The target is an acyl carrier protein from Lewinellaceae, a type of small protein that carries growing fatty acid chains between enzymes. The site spans helices and connecting loops, where hydrophobic side chains lie among charged ones.

Target sequence: MTNTTIQAPVSRSASLMHNLSTELRVPGHRLQSFTRLKDDLFLDPMDIKLLIAGLESKLEFYLTDEEMAQIETVGDIQTFFLR

The binder is a nanobody with this starting sequence: EVQLVESGGGLVQPGRSLTLSCAASGFTFSTSRLGWYRQAPGKQRELVAAISPTYPMYADSVKGRFTISRDNAKNSIYLQMNSLRPEDTALYYCAKLPDGLLVAAFEEHWEYWGQGTQVTVSS

The predicted pose of the binder on its target:
């Protein structure tokens, strides 16, 4: 019973949001899809790059330069990492 | 010990300008993340502007009117406030984010605060 479904997509969303919450030191309920990384969280462009690089490494999923340039909100992160 | 000392507040008429200063000591200034908060009577403190070592960021309510800057040689940050309005009336605080924290938006993340300088915008 079990082992491959434990690694199933159900945990990908939770894993992404857990890693985001941990890296930012922000409770998950304050990270809504509409939350703007720069204008709501006050992250500078380097912080955003480092945040995304950490997520890429942890989730073993890598964005293109074009996808990286389109990230403005938590929802954008969700869109690219959960597809 | 970390110290932050604000100055430059005062009474001004609507539409005028003021520059606030914050002199800092007790930490490595050039790599620090600093910011300005304000608290109007009866309201919660709110972030006005923040600055990383290289990048300024602003609350929506002040974009286009306020400019934050830093001068590493003087260990100081500044807030240039143009086109002042009565709703900008508040006690303005300089604050420092602890090393290793990135998100400036949440007041509880800021551990070091100045005493504040009063800005009053009134006819």

Residues are numbered sequentially along each chain, not by an antibody scheme. Every structure and binding outcome here is a computer prediction, not a measurement.

At the start, the binder's CDR3 loop lies across target L24, V26 and L41, while CDR2 covers the stretch from target F42 to P45. Salt bridges link binder R33 to target D44 and D47, binder D60 to target R36, binder K63 to target D39, and binder E108 to target R30. Each variant is made from and compared with the best design so far, called the reference.

## Variant 1: Y55→R/F106→S

In CDR2, Y55 hydrogen-bonds to target K38 and rests against D44 and P45. In CDR3, F106 touches target V26, R30 and L41. The pair of mutations is expected to reduce affinity sharply. No reliable binding geometry emerges. Losing both aromatic rings probably removes useful packing, but the two effects cannot be separated.

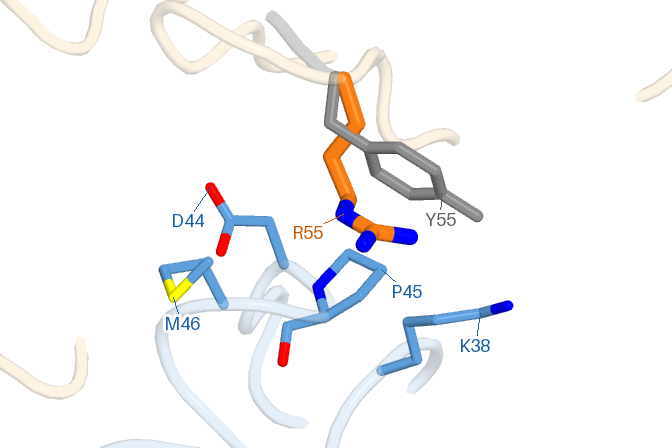
Y55→R, overlaid on the reference pose, with the old side chain gray, the new one orange, and target K38, D44, P45 and M46 blue. Only one of the repeated predictions is pictured each time, with dashes for its possible hydrogen bonds; a bond that most other predictions lack is treated as absent in the text.

## Variant 2: P98→R

Binder P98, in CDR3, makes no lasting contact with the target. Arginine here is predicted to boost binding, and the variant becomes the reference. R98 has no lasting contact either, but binder H109 now meets target R25, and binder F106 trades target L41 for P27. Replacing the rigid proline may let the loop settle differently.

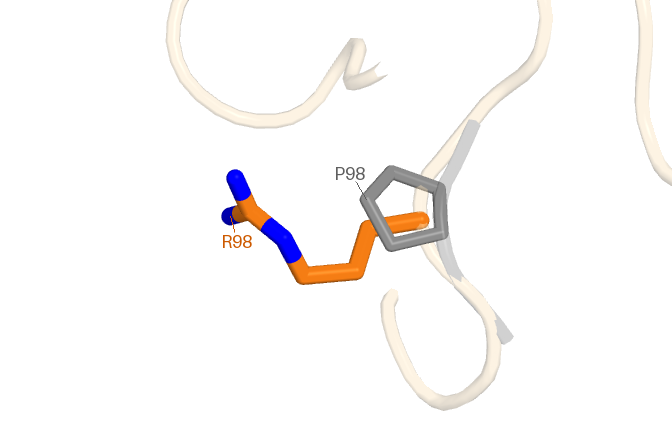
P98→R, with no target residue near enough to show.

## Variant 3: S52→K/V103→I/A105→K

S52 in CDR2 hydrogen-bonds to target D44. In CDR3, V103 sits against target L24, V26 and L41, and A105 also touches that last leucine. These mutations are predicted to diminish binding greatly. The binder cannot be placed with confidence, perhaps because long, charged lysines do not fit where small residues lie close to the target.

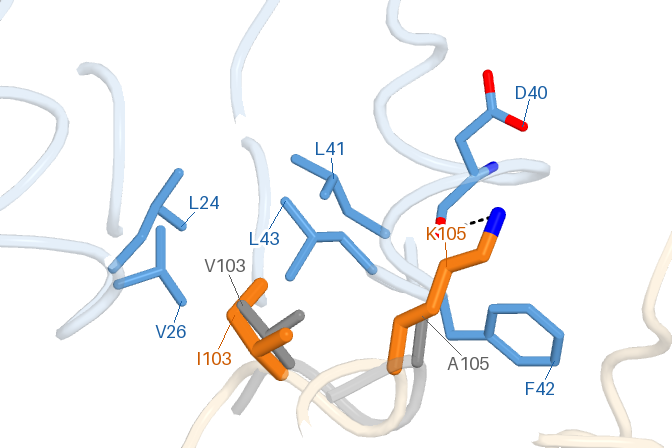
V103→I/A105→K near target L24, V26, L41 and F42.

## Variant 4: A59→F/V103→F/A105→D

A59 in CDR2 only grazes target F42, while binder V103 and A105 meet the hydrophobic patch around target L41. The combination is expected to reduce affinity severely. No dependable pose is found. Crowding by the new rings and the cost of burying an aspartate are both plausible causes.

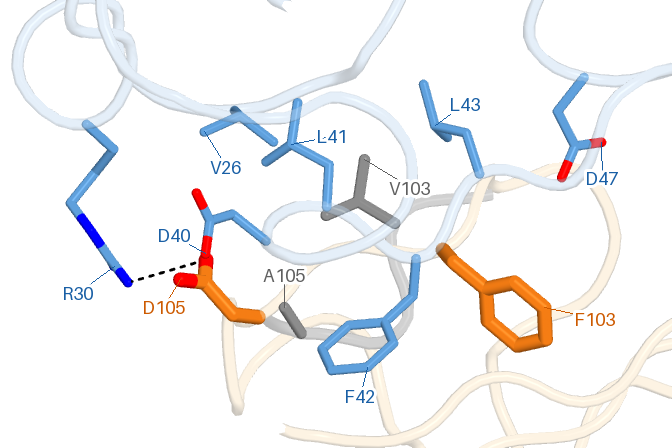
V103→F/A105→D near target V26, D40, L41 and F42.

## Variant 5: S52→T/Y55→R

Binder S52 and Y55 hydrogen-bond to target D44 and K38, respectively. Changing both is predicted to diminish binding sharply. The binder adopts a different pose, with T52 against target A53. Its R55 forms salt bridges with target E56 and D65, bonds to the L63 backbone and touches M68. These attractive-looking contacts apparently do not make up for the original arrangement.

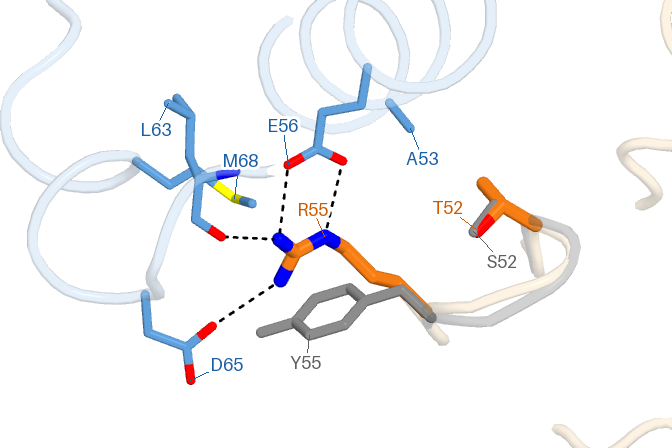
S52→T/Y55→R, with the reference binder overlaid on the variant's pose, near target A53, E56, L63, D65 and M68.

## Variant 6: S52→D/Y55→H/F106→V

Binder S52 and Y55 both touch target D44, and binder F106 currently rests on target P27 and R30. This set is expected to reduce affinity by a wide margin. Its pose is uncertain. An aspartate at 52 would probably repel target D44, and the smaller residues at 55 and 106 offer less packing surface.

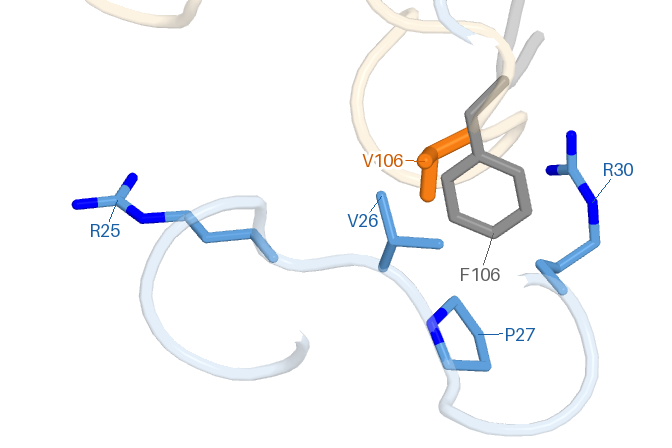
F106→V beside target R25, V26, P27 and R30.

## Variant 7: M57→Q/L101→I/V103→A

M57 in CDR2 lies along target F42, L43 and D44. In CDR3, L101 touches target R25, and V103 touches target L24, V26 and L41. Together the mutations are expected to enhance affinity, and all three enter the reference.

Q57 keeps target F42 and hydrogen-bonds to the L43 backbone, while I101 retains target R25 and A103 only target L24. Binder A105 gains a backbone hydrogen bond with target L41, and binder R33 one to the backbone of target F42, although R33 releases target D44 and binder Y55 releases target K38. The new bonds may reflect a closer fit, but no single mutation can take the credit.

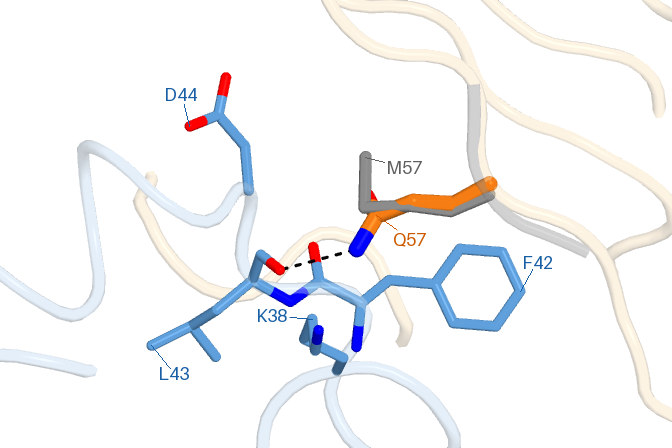
M57→Q beside target K38, F42, L43 and D44.

## Variant 8: Y55→R/F106→R

Binder Y55 now leans on target D44 and P45, and binder F106 on target V26, R30 and L41. Two arginines are predicted to diminish binding strongly. No convincing pose results. Both rings are gone, and a positive charge at 106 may also be repelled by target R30.

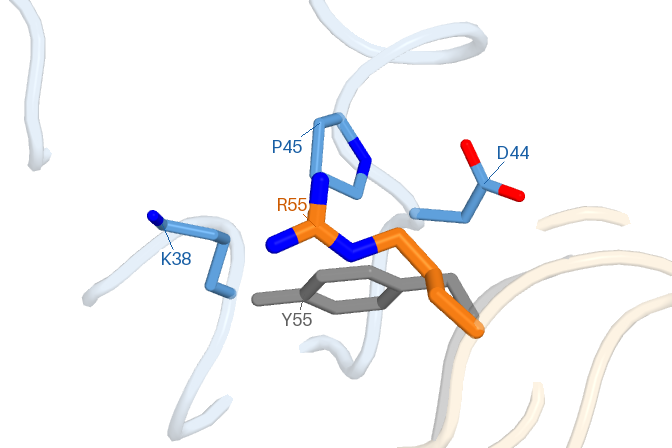
Y55→R, overlaid on the reference pose, near target K38, D44 and P45.

## Variant 9: F106→Y

This mutation adds a hydroxyl to the binder ring that contacts target V26, R30 and L41. Predicted affinity is essentially unchanged, so the reference keeps F106. Tyrosine holds on to target V26 and R30 but not L41, suggesting that the ring does most of the work.

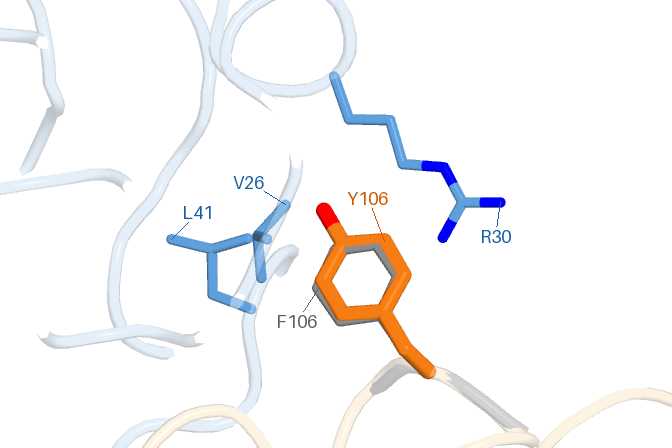
F106→Y beside target V26, R30 and L41.

## Variant 10: L102→I/A104→I

In CDR3, L102 touches target L24 and D47, and A104 shares a backbone hydrogen bond with target L41. The two isoleucines are expected to reduce affinity greatly. They keep those contacts and add packing against target L43 and F42. However, binder R33 loses its hydrogen bond to target F42, and binder S52 its bond to target D44. Branching close to the backbone may push neighbouring parts of the interface out of position.

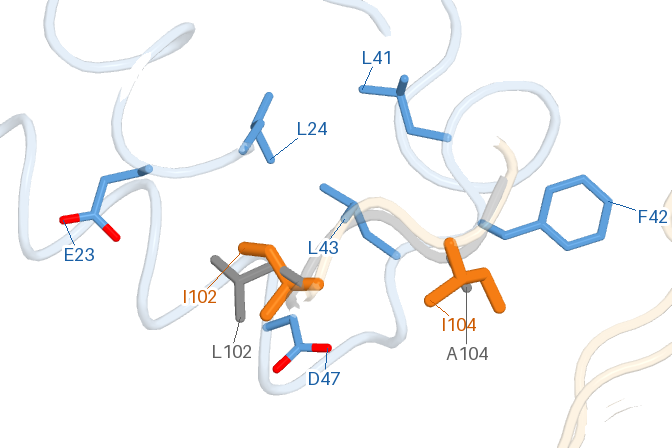
L102→I/A104→I near target L24, L41, F42, L43 and D47.

## Variant 11: S52→G/L102→H/F106→L

Binder S52 bonds to target D44, binder L102 meets target L24 and D47, and binder F106 covers target V26, R30 and L41. The variant is predicted to diminish binding. H102 gains a hydrogen bond to target D47, but G52 has no stable contact and L106 reaches only target V26. The losses seem to outweigh the new bond.

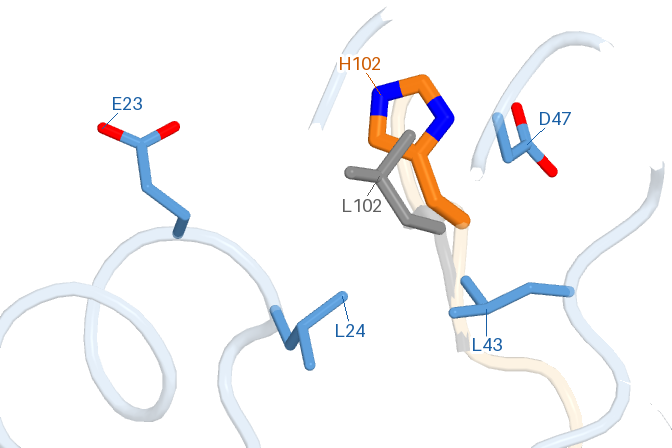
L102→H beside target E23, L24, L43 and D47.

## Variant 12: R33→K/Q57→W

R33 in CDR1 pairs with target D47 and bonds to the F42 backbone. Binder Q57 touches target F42 and bonds to the L43 backbone. This pair is predicted to boost binding and is carried forward as the reference.

K33 preserves the salt bridge. W57 keeps the bond to target L43 while spreading over F42, L43 and D44. Binder A104 gains packing and a backbone hydrogen bond with target F42, and binder A103 now touches target L41. Tryptophan's broad ring and NH donor plausibly suit this surface, though the lysine may also contribute.

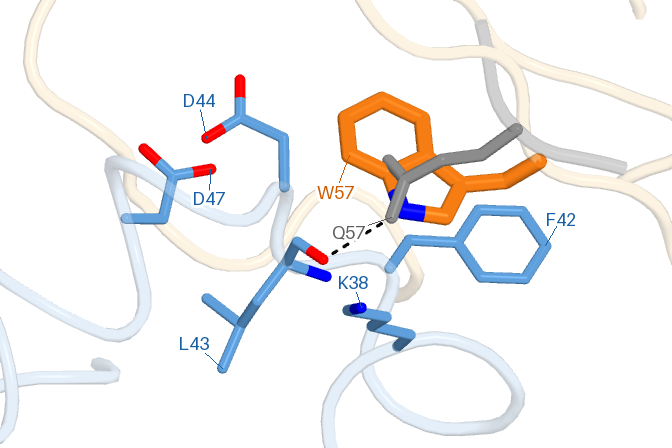
Q57→W near target F42, L43 and D44.

## Variant 13: T54→I

T54 in CDR2 just brushes target D44. Isoleucine is expected to leave affinity about the same and is not kept. It does settle against D44, but nonpolar contact with a charged residue probably offers little.

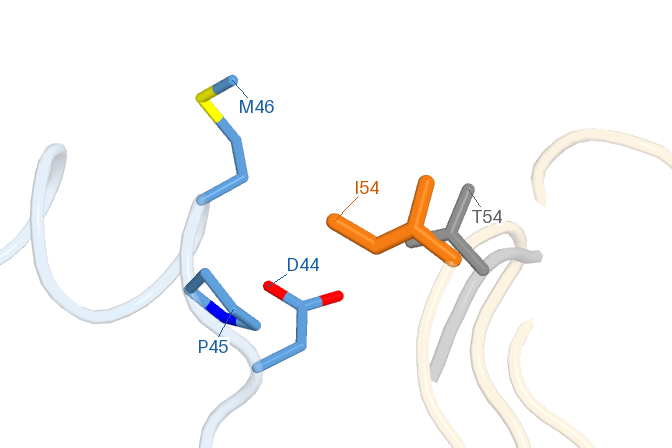
T54→I beside target D44, P45 and M46.

## Variant 14: Y58→G/L102→H/A105→L

Y58 in CDR2 skims target F42, and binder L102 touches target D47. Binder A105 nestles against target L41 and F42, with a backbone bond to L41. These changes are predicted to diminish binding severely. H102 shifts to target R25, L105 hardly reaches target D40 and L41, and binder A104 loses its backbone bond with target F42. The larger residue at 105 may pry CDR3 away, although the other mutations could share the blame.

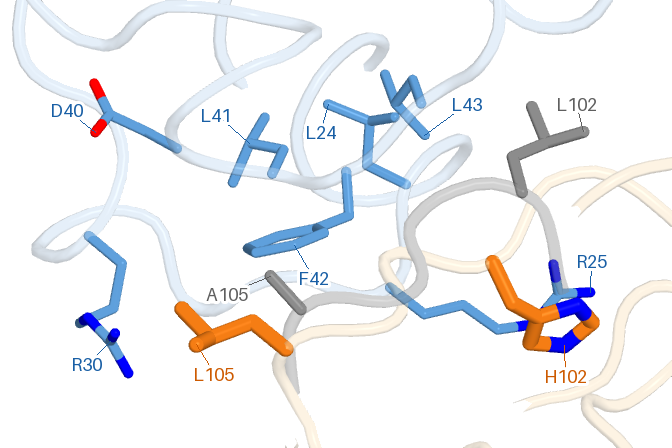
L102→H/A105→L near target R25, D40, L41 and F42.

## Variant 15: W57→Y

Binder W57 covers target F42, L43 and D44 and hydrogen-bonds to the L43 backbone. Tyrosine is expected to reduce affinity sharply. It touches the same residues but bonds to the D44 backbone instead. Binder A103 loses target L41, and binder A104 its backbone bond with target F42. Satisfying the hydroxyl may shift the binder enough to disturb CDR3.

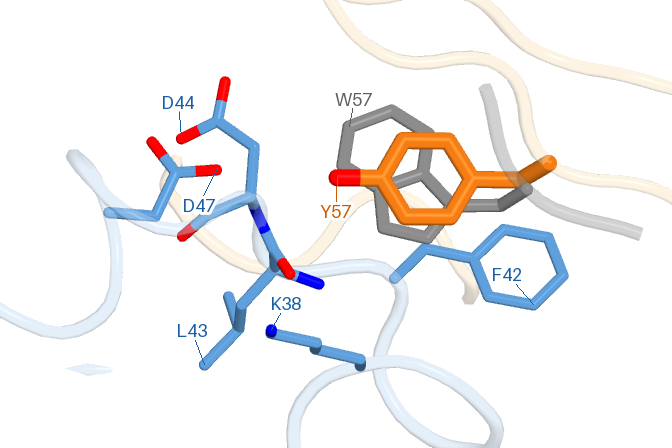
W57→Y near target F42, L43 and D44.

## Variant 16: S52→T

Binder S52 touches and hydrogen-bonds to target D44. On its own, threonine is predicted to diminish binding. Both local contacts survive, yet target F42 loses its contact with binder A50 and its backbone bond with binder A104. There appears to be little room for the extra methyl group.

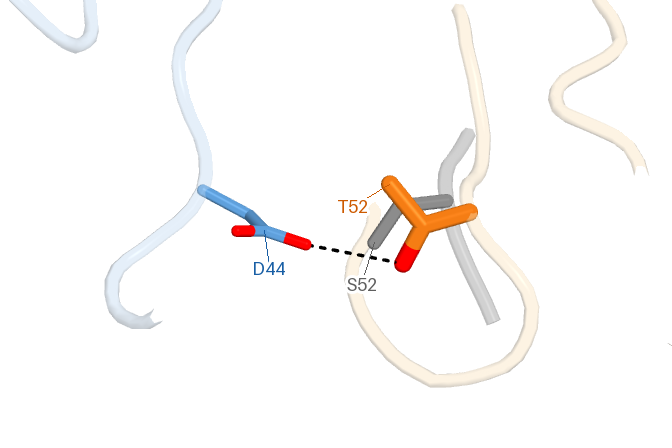
S52→T beside target D44.

## Variant 17: F106→L

Binder F106 spans target V26, R30 and L41. Swapping in leucine is expected to reduce affinity. Of those contacts only V26 remains, and binder A105 loses touch with target F42. Since tyrosine is tolerated here, the reach and flat face of an aromatic ring seem to matter.

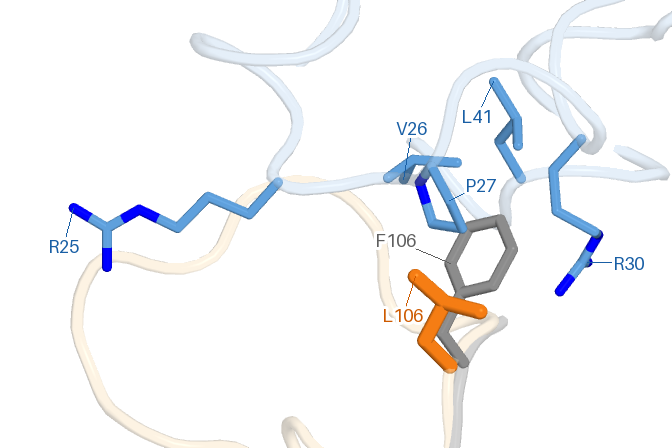
F106→L near target V26, R30 and L41.

## Variant 18: W57→L

Binder W57 supplies both packing across target F42, L43 and D44 and a bond to the L43 backbone. With leucine, predicted binding holds about level, and the reference stays. L57 makes no hydrogen bond, but covers the same residues plus target K38, and the backbone bond between binder A104 and target F42 survives. Hydrophobic coverage that leaves this bond intact may be sufficient.

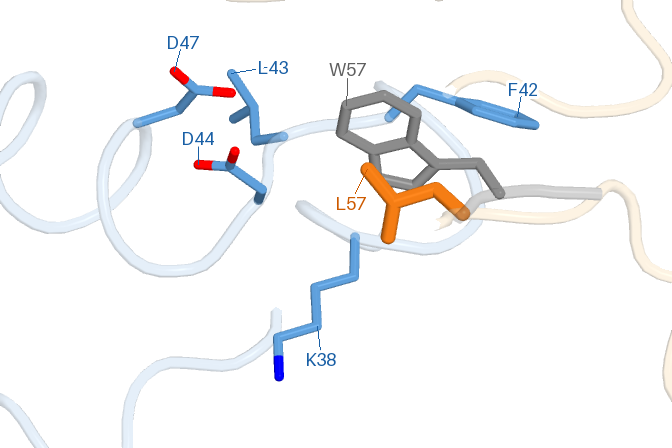
W57→L near target K38, F42, L43 and D44.

## Variant 19: K33→R/W57→K/A103→T

Binder K33 pairs with target D47, binder W57 covers target F42 to D44, and binder A103 touches target L41. The three mutations are predicted to diminish binding greatly. R33 keeps the salt bridge and T103 adds a bond to the backbone of target L41, but K57 touches only target F42, and binder D60 loses its salt bridge with target R36. Poorer coverage at 57 is a likely contributor, though it is not tested alone.

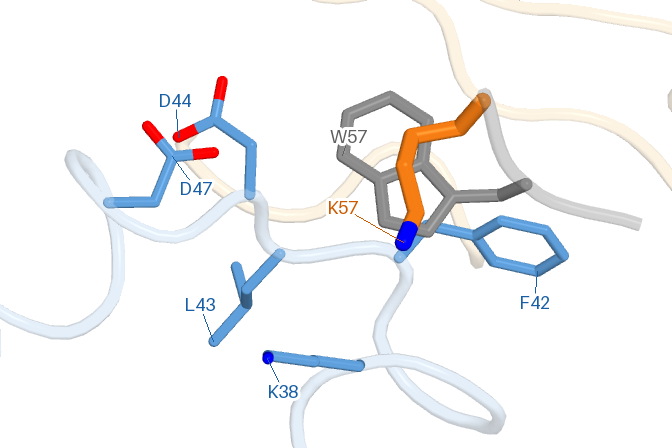
W57→K near target K38, F42, L43 and D44.

## The resulting design

The best design is variant 12, which carries R33→K/M57→W/P98→R/L101→I/V103→A relative to the start. Together these mutations are expected to enhance affinity greatly, and the interface is modelled with confidence.

Final sequence: EVQLVESGGGLVQPGRSLTLSCAASGFTFSTSKLGWYRQAPGKQRELVAAISPTYPWYADSVKGRFTISRDNAKNSIYLQMNSLRPEDTALYYCAKLRDGILAAAFEEHWEYWGQGTQVTVSS

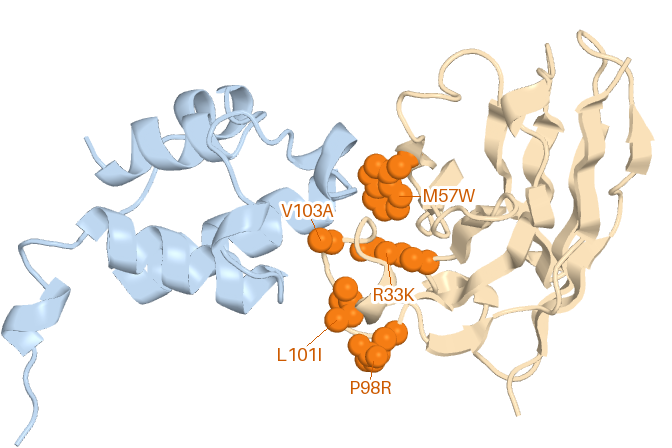
The final complex, with the target pale blue, the binder pale orange and the side chains that differ from the start as orange spheres.

## What the predictions favor

The predictions favor a binder that fits closely around target L41 to D44. Binder A104 and A105 pair their backbones with target L41, and A104 also with F42, so small side chains seem to suit positions 103 to 105. Every variant that enlarges them fares much worse, though always with several mutations at once. Nearby, arginine is preferred to proline at binder position 98, apparently through an indirect effect on the loop.

In CDR2, position 52 favors a compact serine bonded to target D44. Position 57 favors tryptophan or leucine over target F42 to D44, and tyrosine should be avoided there. Binder Y55 is best kept against target D44 and P45, although it is never changed alone. In CDR3, position 106 favors phenylalanine or tyrosine facing target V26 and R30.

Around this core, the best design retains a positive residue at 33 for target D47 and acidic residues at 60 and 108 for target R36 and R30. The predictions argue against combinations that put new charges in the packed core, and against added bulk that gains a local contact at the cost of hydrogen bonds to the target's backbone.